# Minibinder design against a TerB family tellurite resistance protein

The target is a TerB family tellurite resistance protein from Bacteroidota.

Target sequence: MKQILQLLIIFLSGPAFAQYDPGATMMIAQNNLMYNNTIQSFVNQNIMNDIAYGKAGSRTKKAGTKAKSSVNNAAFLFGPSVTTSQTVQQDIINTIKQKNHQVGNSLEKAFKLDKPFPRYVTYLKSLGLDVQHNYADAFAAYILGMWRIANKAADPGADKIQAVREQVTLTLDVAGWSNEQKQEAAEYMIYDLILANESYNSAKKEGMIKEARAYSDMVHNRFLRKNQLDLRSMTLSKNGLTKKL

Starting binder sequence: MELSKYFREFLKEARRQAKKALKEARRSSSSSSSDAALRDLLSLFLSILGFGPDGDVSDEDIEIAIAILE

The predicted pose of the binder on its target:
Amino acid sequence: MKQILQLLIIFLSGPAFAQYDPGATMMIAQNNLMYNNTIQSFVNQNIMNDIAYGKAGSRTKKAGTKAKSSVNNAAFLFGPSVTTSQTVQQDIINTIKQKNHQVGNSLEKAFKLDKPFPRYVTYLKSLGLDVQHNYADAFAAYILGMWRIANKAADPGADKIQAVREQVTLTLDVAGWSNEQKQEAAEYMIYDLILANESYNSAKKEGMIKEARAYSDMVHNRFLRKNQLDLRSMTLSKNGLTKKL
Amino acid sequence: MELSKYFREFLKEARRQAKKALKEARRSSSSSSSDAALRDLLSLFLSILGFGPDGDVSDEDIEIAIAILE
Repeated sequence: MKQILQLLIIFLSGPAFAQYDPGATMMIAQNNLMYNNTIQSFVNQNIMNDIAYGKAGSRTKKAGTKAKSSVNNAAFLFGPSVTTSQTVQQDIINTIKQKNHQVGNSLEKAFKLDKPFPRYVTYLKSLGLDVQHNYADAFAAYILGMWRIANKAADPGADKIQAVREQVTLTLDVAGWSNEQKQEAAEYMIYDLILANESYNSAKKEGMIKEARAYSDMVHNRFLRKNQLDLRSMTLSKNGLTKKL
Repeated sequence: MELSKYFREFLKEARRQAKKALKEARRSSSSSSSDAALRDLLSLFLSILGFGPDGDVSDEDIEIAIAILE
């Protein structure tokens, strides 16, 4: 019997049952499940493919599939609906409001006055990633942005961004996805990136060095635990994101 | 991408609410319901920072969150 039990008593809660209300819990669970399942499905599917081929072939998956990536770009395209964008944003706001009204109201104000999503779309397009119309570009922006936070890395050059884009288009499969599903998944990923990236960059800009490290650690730990992807073991090169030797 | 004023205010509000909750939970730390409340509120703080809204939070994440708040 151990310090683990004592630590559990001191630091952690039991399960998240404190928020258990059948009607509100079902709506929160559906929203959280859809959001997490969408990201987990694509990141897990990509990681499973990399694990299956990356041990034997991550350094050899290349040239023979480049023609297929240009054909597969049409499969990743979507026409964004204003209604779907508003639903995604409001869902994120409502999820936070249900957990804490003051914080949720502050997030709503930040989303509506600062408008970070259109600003990130413009910025990412200037880097060659059209996240508003292309799901693979959104995924590339997402995974590359999270890798950068986890490694405290500098902004990558255009050739490396393009390499990650090509890497993603070879491994993602959205066959059977509707236009709405592609848009929802893309926008949820970009909002996740916005929240993580703004938290990290804010701490750095304000000289809060310990907090910036903590945000970097939390990104790393989340991806390792939830996606079995060790971002800190990966390097960015002209071959995209690959394991360090 | 430059920080915006309203996003910084959001981050400050999230930190304020998490600090308030941490102090409340520590004041009543002998109760098992306060332990559940602490994890729920730290999970909220982590969700606000874009680390997943599902509340699957490790002991290491809790230690990191406490370090940020203190």

All structures and binding outcomes described here are computed predictions, with no measurement behind them.

## The binder's loops and helix 1

Candidate 1 makes L3S, F51L and D54M in the starting binder and ranks better. Binder M54 lies against target K99, whereas D54 only grazed target K226. The smaller L51 gives up the phenylalanine's packing on target Y215, M218 and V219, and S3, like L3, makes only marginal contact. The methionine may offer a useful nonpolar surface to the lysine's long stem, but no substitution is tested alone. This design becomes the template, the best so far and the base for further changes.

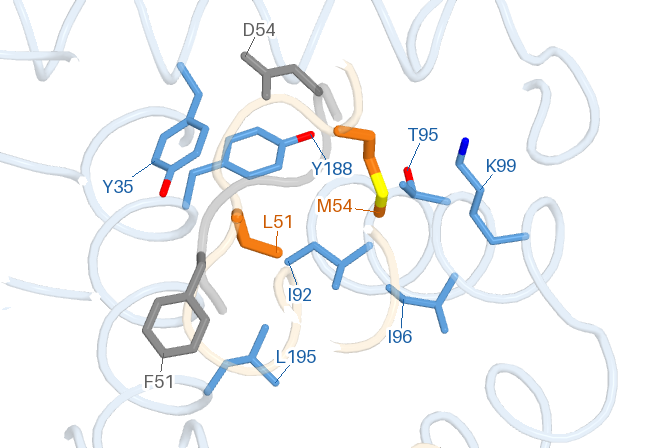
F51L and D54M near target Y35, I96, K99 and L195, with old side chains in gray, new ones in orange and target residues in blue. These views use one predicted model apiece and draw its polar contacts as dashes; the text counts only contacts that most of the models share.

With F10I and I68A, candidate 2 ranks about the same. Binder I10 keeps target S106 and L107 but loses V103, while A68 trades target E211, A214 and Y215 for K210. The pose shifts, and new contacts at the binder's N-terminus may offset the losses. Neither substitution is kept.

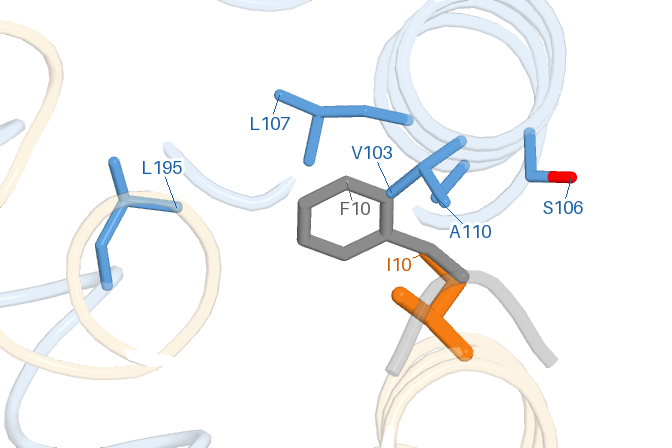
F10I beside target V103, S106, L107, A110 and L195.

E2A alone, in candidate 3, leaves the ranking essentially unchanged. Neither side chain holds a steady contact with the target from this loop position, so the template stays.

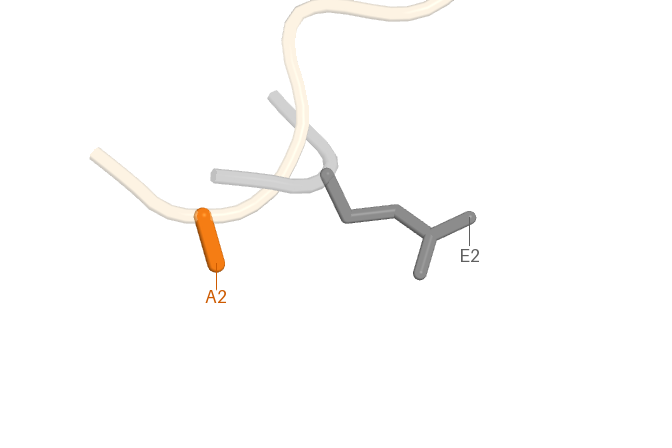
E2A, with no target residue close enough to be drawn.

Candidate 4 combines F10Q with I48E and ranks far worse, with no reliable pose to inspect. In the template, binder F10 rests on target V103, S106 and L107, and I48, in helix 2, brushes target L195. Bringing an amide and a charge to these largely nonpolar surfaces probably costs hydration without supplying polar partners, though either substitution could be responsible.

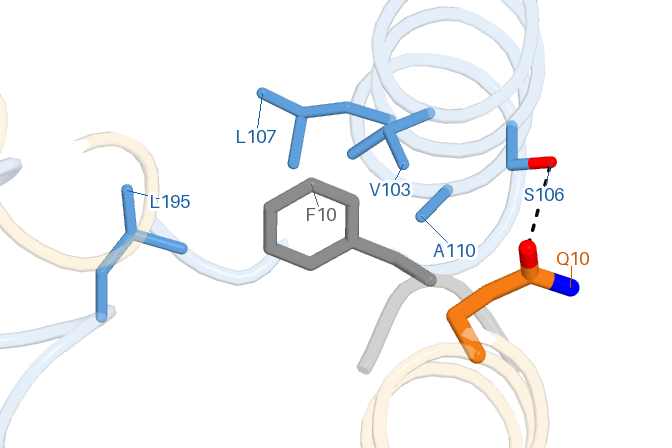
F10Q with target V103, S106, L107, A110 and L195.

## Helix 3 and the target's K210 and E211

Candidate 5, carrying I48A, D61N, A67D and I68L, ranks better. Binder N61 replaces a salt bridge to target R225 with hydrogen bonds to N221 and the M218 backbone. Position 67, previously without a steady partner, now forms a salt bridge to target K210. Binder L68 adds K210 to the isoleucine's contacts with E211, A214 and Y215, and A48 remains only lightly engaged. Helix 3 may be better seated, although the gain belongs to the group. All four substitutions enter the template.

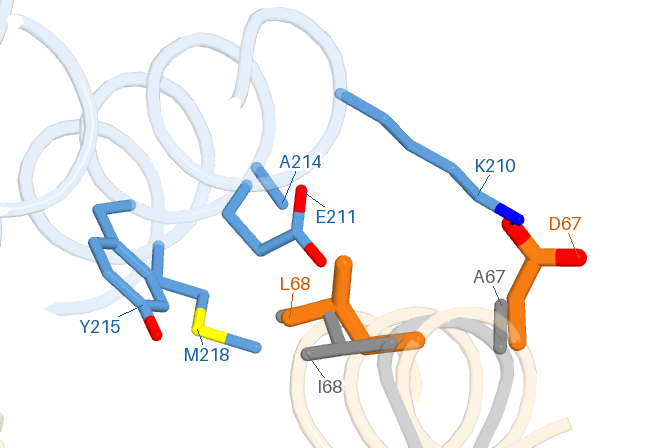
I68L and A67D against target K210, E211, A214, Y215 and M218.

R15Y, in helix 1, leaves candidate 6 ranking about level. The arginine's salt bridge to target E211 disappears and the tyrosine finds no steady partner, suggesting that this charge pair contributes little. The template keeps R15.

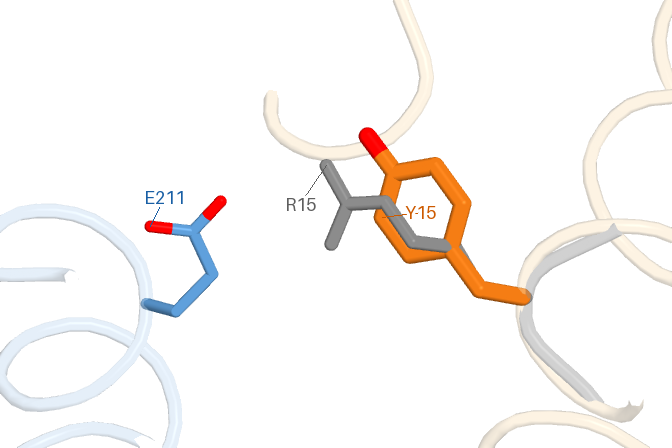
R15Y near target E211.

For candidate 7, D67M also makes no real difference to the ranking. The methionine only skims target K210, so the aspartate's salt bridge appears dispensable and is unlikely to explain candidate 5 on its own. Binder D67 stays.

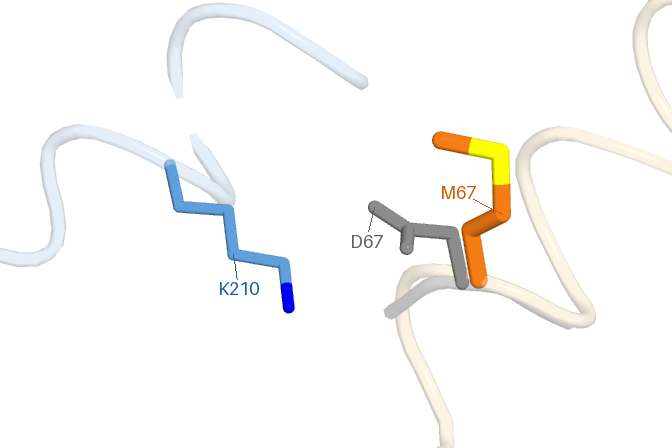
D67M near target K210.

## Helix 2 and the loop that follows it

Pairing E2A with L44F makes candidate 8 rank better. Binder A2 has no steady contact, where E2 grazed target D114. Binder L44 touched target I96, K99, N100 and V103, while F44 concentrates on I96 and K99. Nearby, binder A48 now reaches target I96, the L49 backbone hydrogen-bonds to target S199, and L51 exchanges target V219 for Y215. Since E2A was neutral in an earlier template, the likelier cause is the broad aromatic ring resettling helix 2. Both substitutions are carried forward.

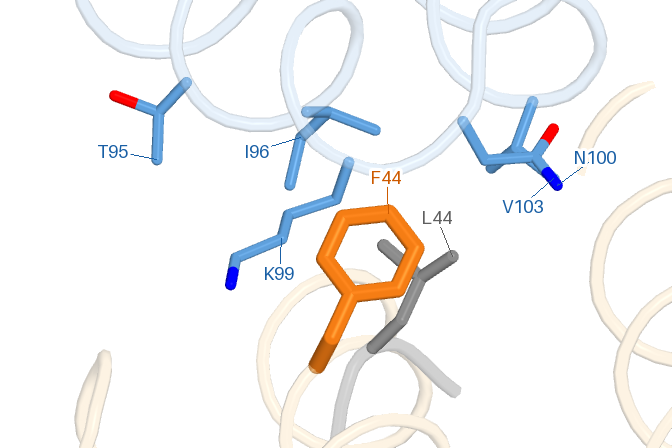
L44F beside target T95, I96, K99, N100 and V103.

Candidate 9 introduces G52L and ranks worse. The leucine lies against target R222, which the glycine scarcely reached, so lost contact does not explain the decline. The loop may need a backbone shape that glycine adopts more easily, and G52 is retained.

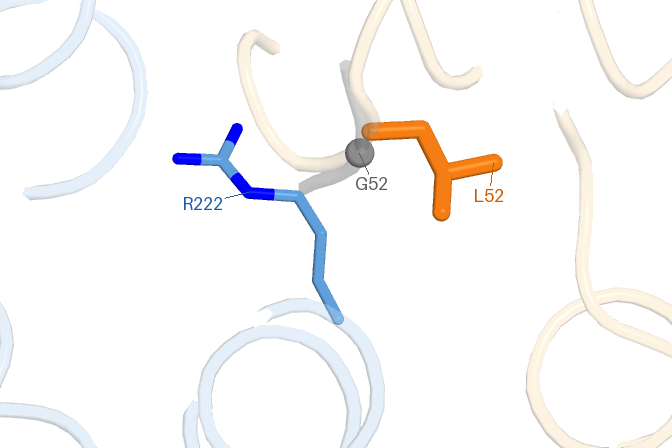
G52L next to target R222.

E13A, L51K and N61L together make candidate 10 rank far worse, and its pose cannot be placed with confidence. In the template, binder E13 lies along target Q102, V103 and S106, L51 covers Y215 and M218, and N61 hydrogen-bonds to N221 and the M218 backbone. The substitutions shorten the first side chain, put a charge on a nonpolar contact and remove a hydrogen-bonding amide. Any of these could contribute.

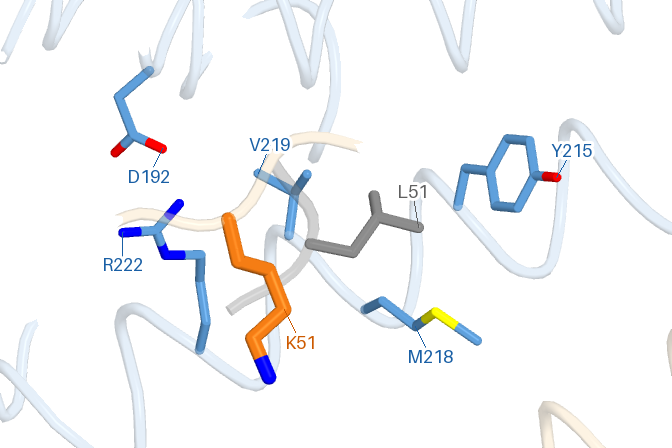
L51K laid onto the template's pose, near target D192, Y215, M218, V219 and R222.

Candidate 11 has Q17N, D56W and N61Q, and it too ranks far worse. Binder N17 still hydrogen-bonds to target N100 but no longer packs against it. W56 replaces a salt bridge to target K226 with packing, and Q61 keeps the bond to the target's M218 backbone but loses the one to N221. Binder A14 also leaves target V103, and D40 loses its salt bridge to target K99. The reach and charge of these polar side chains may matter, but their effects cannot be separated.

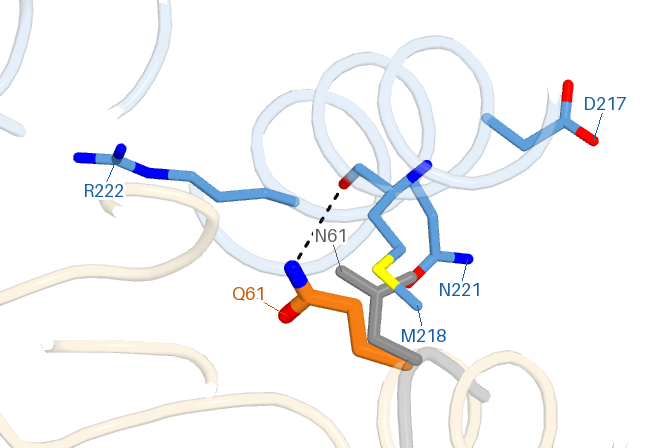
N61Q among target D217, M218, N221 and R222.

## The contact face of helix 1

With F7K alone, candidate 12 ranks far worse. The phenylalanine sat among target A110, F111, I194, L195 and E198. The lysine keeps the backbone hydrogen bond to target D114 and gains a salt bridge to E198, but abandons the nonpolar residues. A charge pair apparently cannot compensate for leaving this hydrophobic patch uncovered.

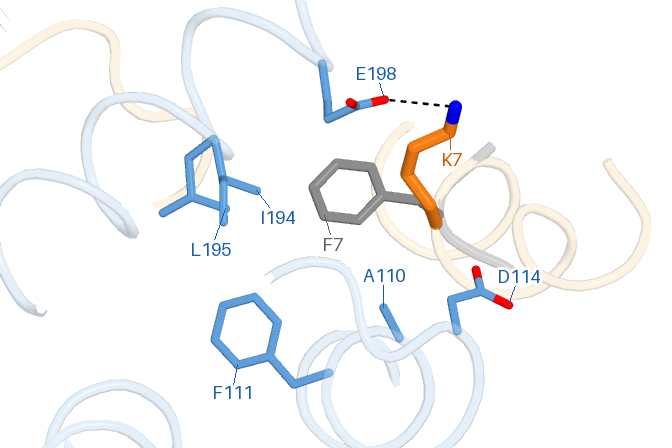
F7K with target A110, F111, D114, I194, L195 and E198.

R15K gives candidate 13 a better rank. The lysine preserves the salt bridge to target E211 while losing the arginine's packing there. Farther away, binder M54 gains contact with target Y35, and D56 gains a backbone hydrogen bond with target K226. Local contacts do not explain the improvement, especially as tyrosine was tolerated without the bridge. K15 joins the template.

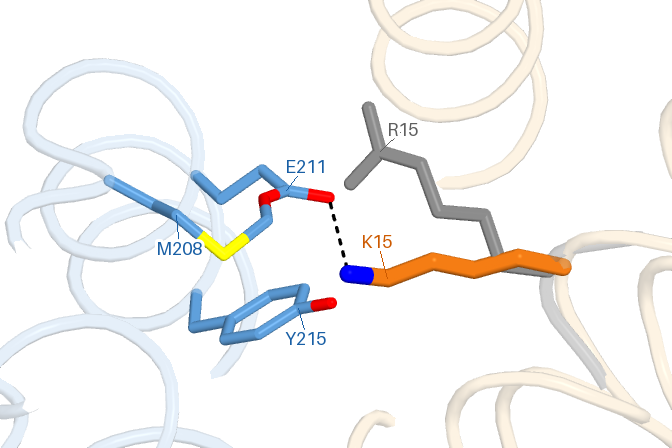
R15K near target M208, E211 and Y215.

Candidate 14 makes A14L and ranks far worse. Both side chains touch target V103, but with leucine, binder L41, F44 and F45 lose their respective contacts with target K99, T95 and N100. The extra bulk probably wedges helix 2 away from the target, so the alanine stays.

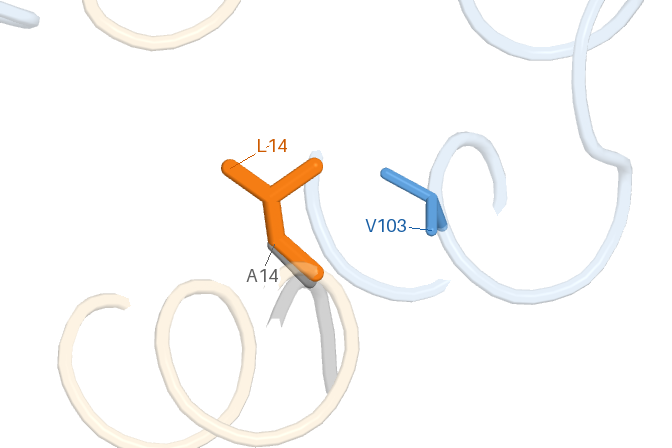
A14L against target V103.

S4G, K5L, E13M and I64V leave candidate 15 ranking far worse. Locally, little changes: G4 still grazes target D114, L5 keeps its backbone bond to D114, M13 touches the same residues as E13, and V64 adds target A214 to M218. Binder F7 even gains packing. However, binder A14 slips off target V103, Q17 stops packing on target N100, and the salt bridge from D40 to target K99 breaks. Those losses may matter, but they cannot be traced to one substitution.

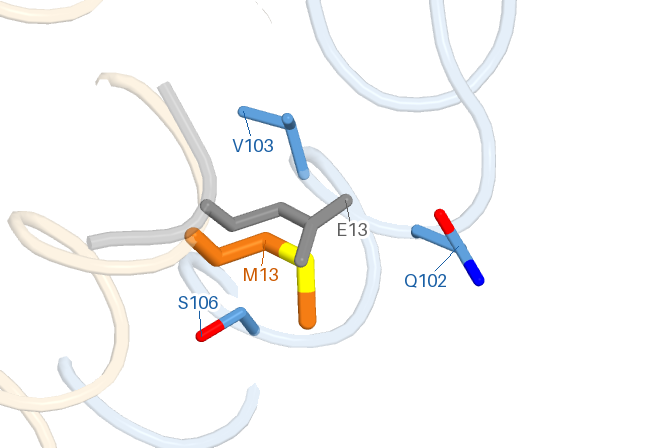
E13M alongside target Q102, V103 and S106.

Candidate 16 brings together E9Q, F10V, L46M and E60S and ranks far worse. Binder Q9 remains marginal at target S106, and M46 keeps the leucine's contact with target M218. V10 loses target V103 and the backbone bond with S106, while S60 gives up a salt bridge to target R225. The pose shifts, breaking the backbone bonds from binder Y6 and F7 to target D114. Isoleucine at position 10 also lost V103 in a candidate that ranked level, so that loss alone is an insufficient explanation.

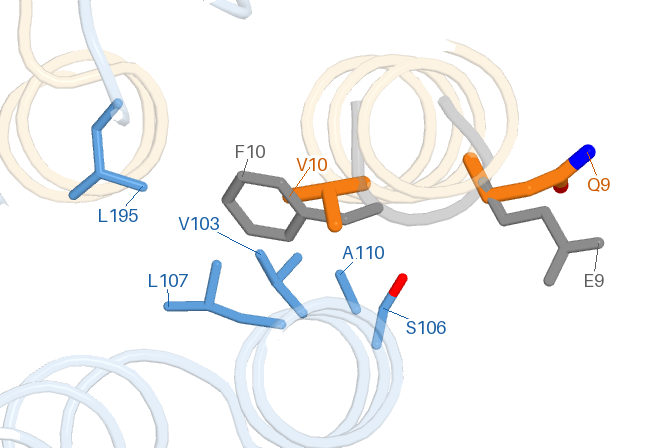
F10V and E9Q near target V103, S106, L107, A110 and L195.

## The complete interface

Candidate 13 is the best design overall. It ranks far better than the starting binder, has a confidently predicted interface, and carries E2A, L3S, R15K, L44F, I48A, F51L, D54M, D61N, A67D and I68L.

Final binder sequence: MASSKYFREFLKEAKRQAKKALKEARRSSSSSSSDAALRDLLSFFLSALGLGPMGDVSDENIEIAIDLLE

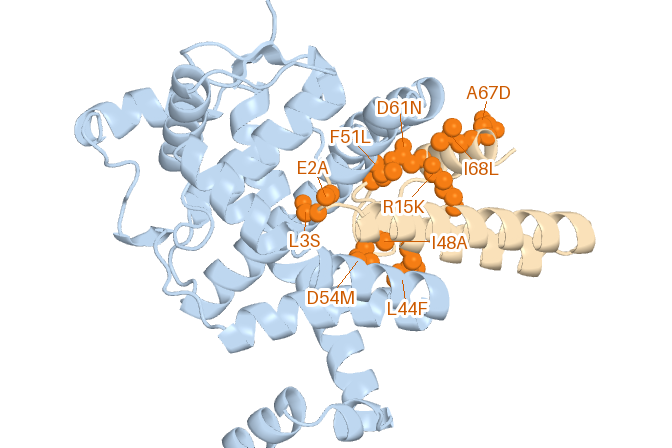
The final complex, with the target in pale blue, the binder in pale orange and side chains that differ from the start as orange spheres.

## What this target wants from a binder

On helix 1, the predictions favor an aromatic F7 against target A110 and L195, a small A14 facing V103, and backbone hydrogen bonds to D114. These side chains have the clearest support, since single substitutions at each rank far worse. Position 10 appears to suit a sizeable hydrophobic residue over target V103, S106 and L107. Lysine is preferred at 15, for reasons that remain unclear.

In helix 2 and its loop, the predictions favor glycine at 52 and, on evidence from combined substitutions, nonpolar F44 and M54 around target T95 and I96, with L51 on Y215 and M218. In helix 3, the favored arrangement has N61 hydrogen-bonding to target N221 and the M218 backbone, and L68 lying on K210, E211 and A214. Positions 2 and 67 look tolerant.

The predictions argue against charges on the nonpolar patches, added bulk at 14 or 52, and trading hydrophobic packing for a salt bridge. They also suggest watching the region around target K99, N100 and V103, where several of the lowest-ranking candidates lose contacts even when the substitutions lie elsewhere.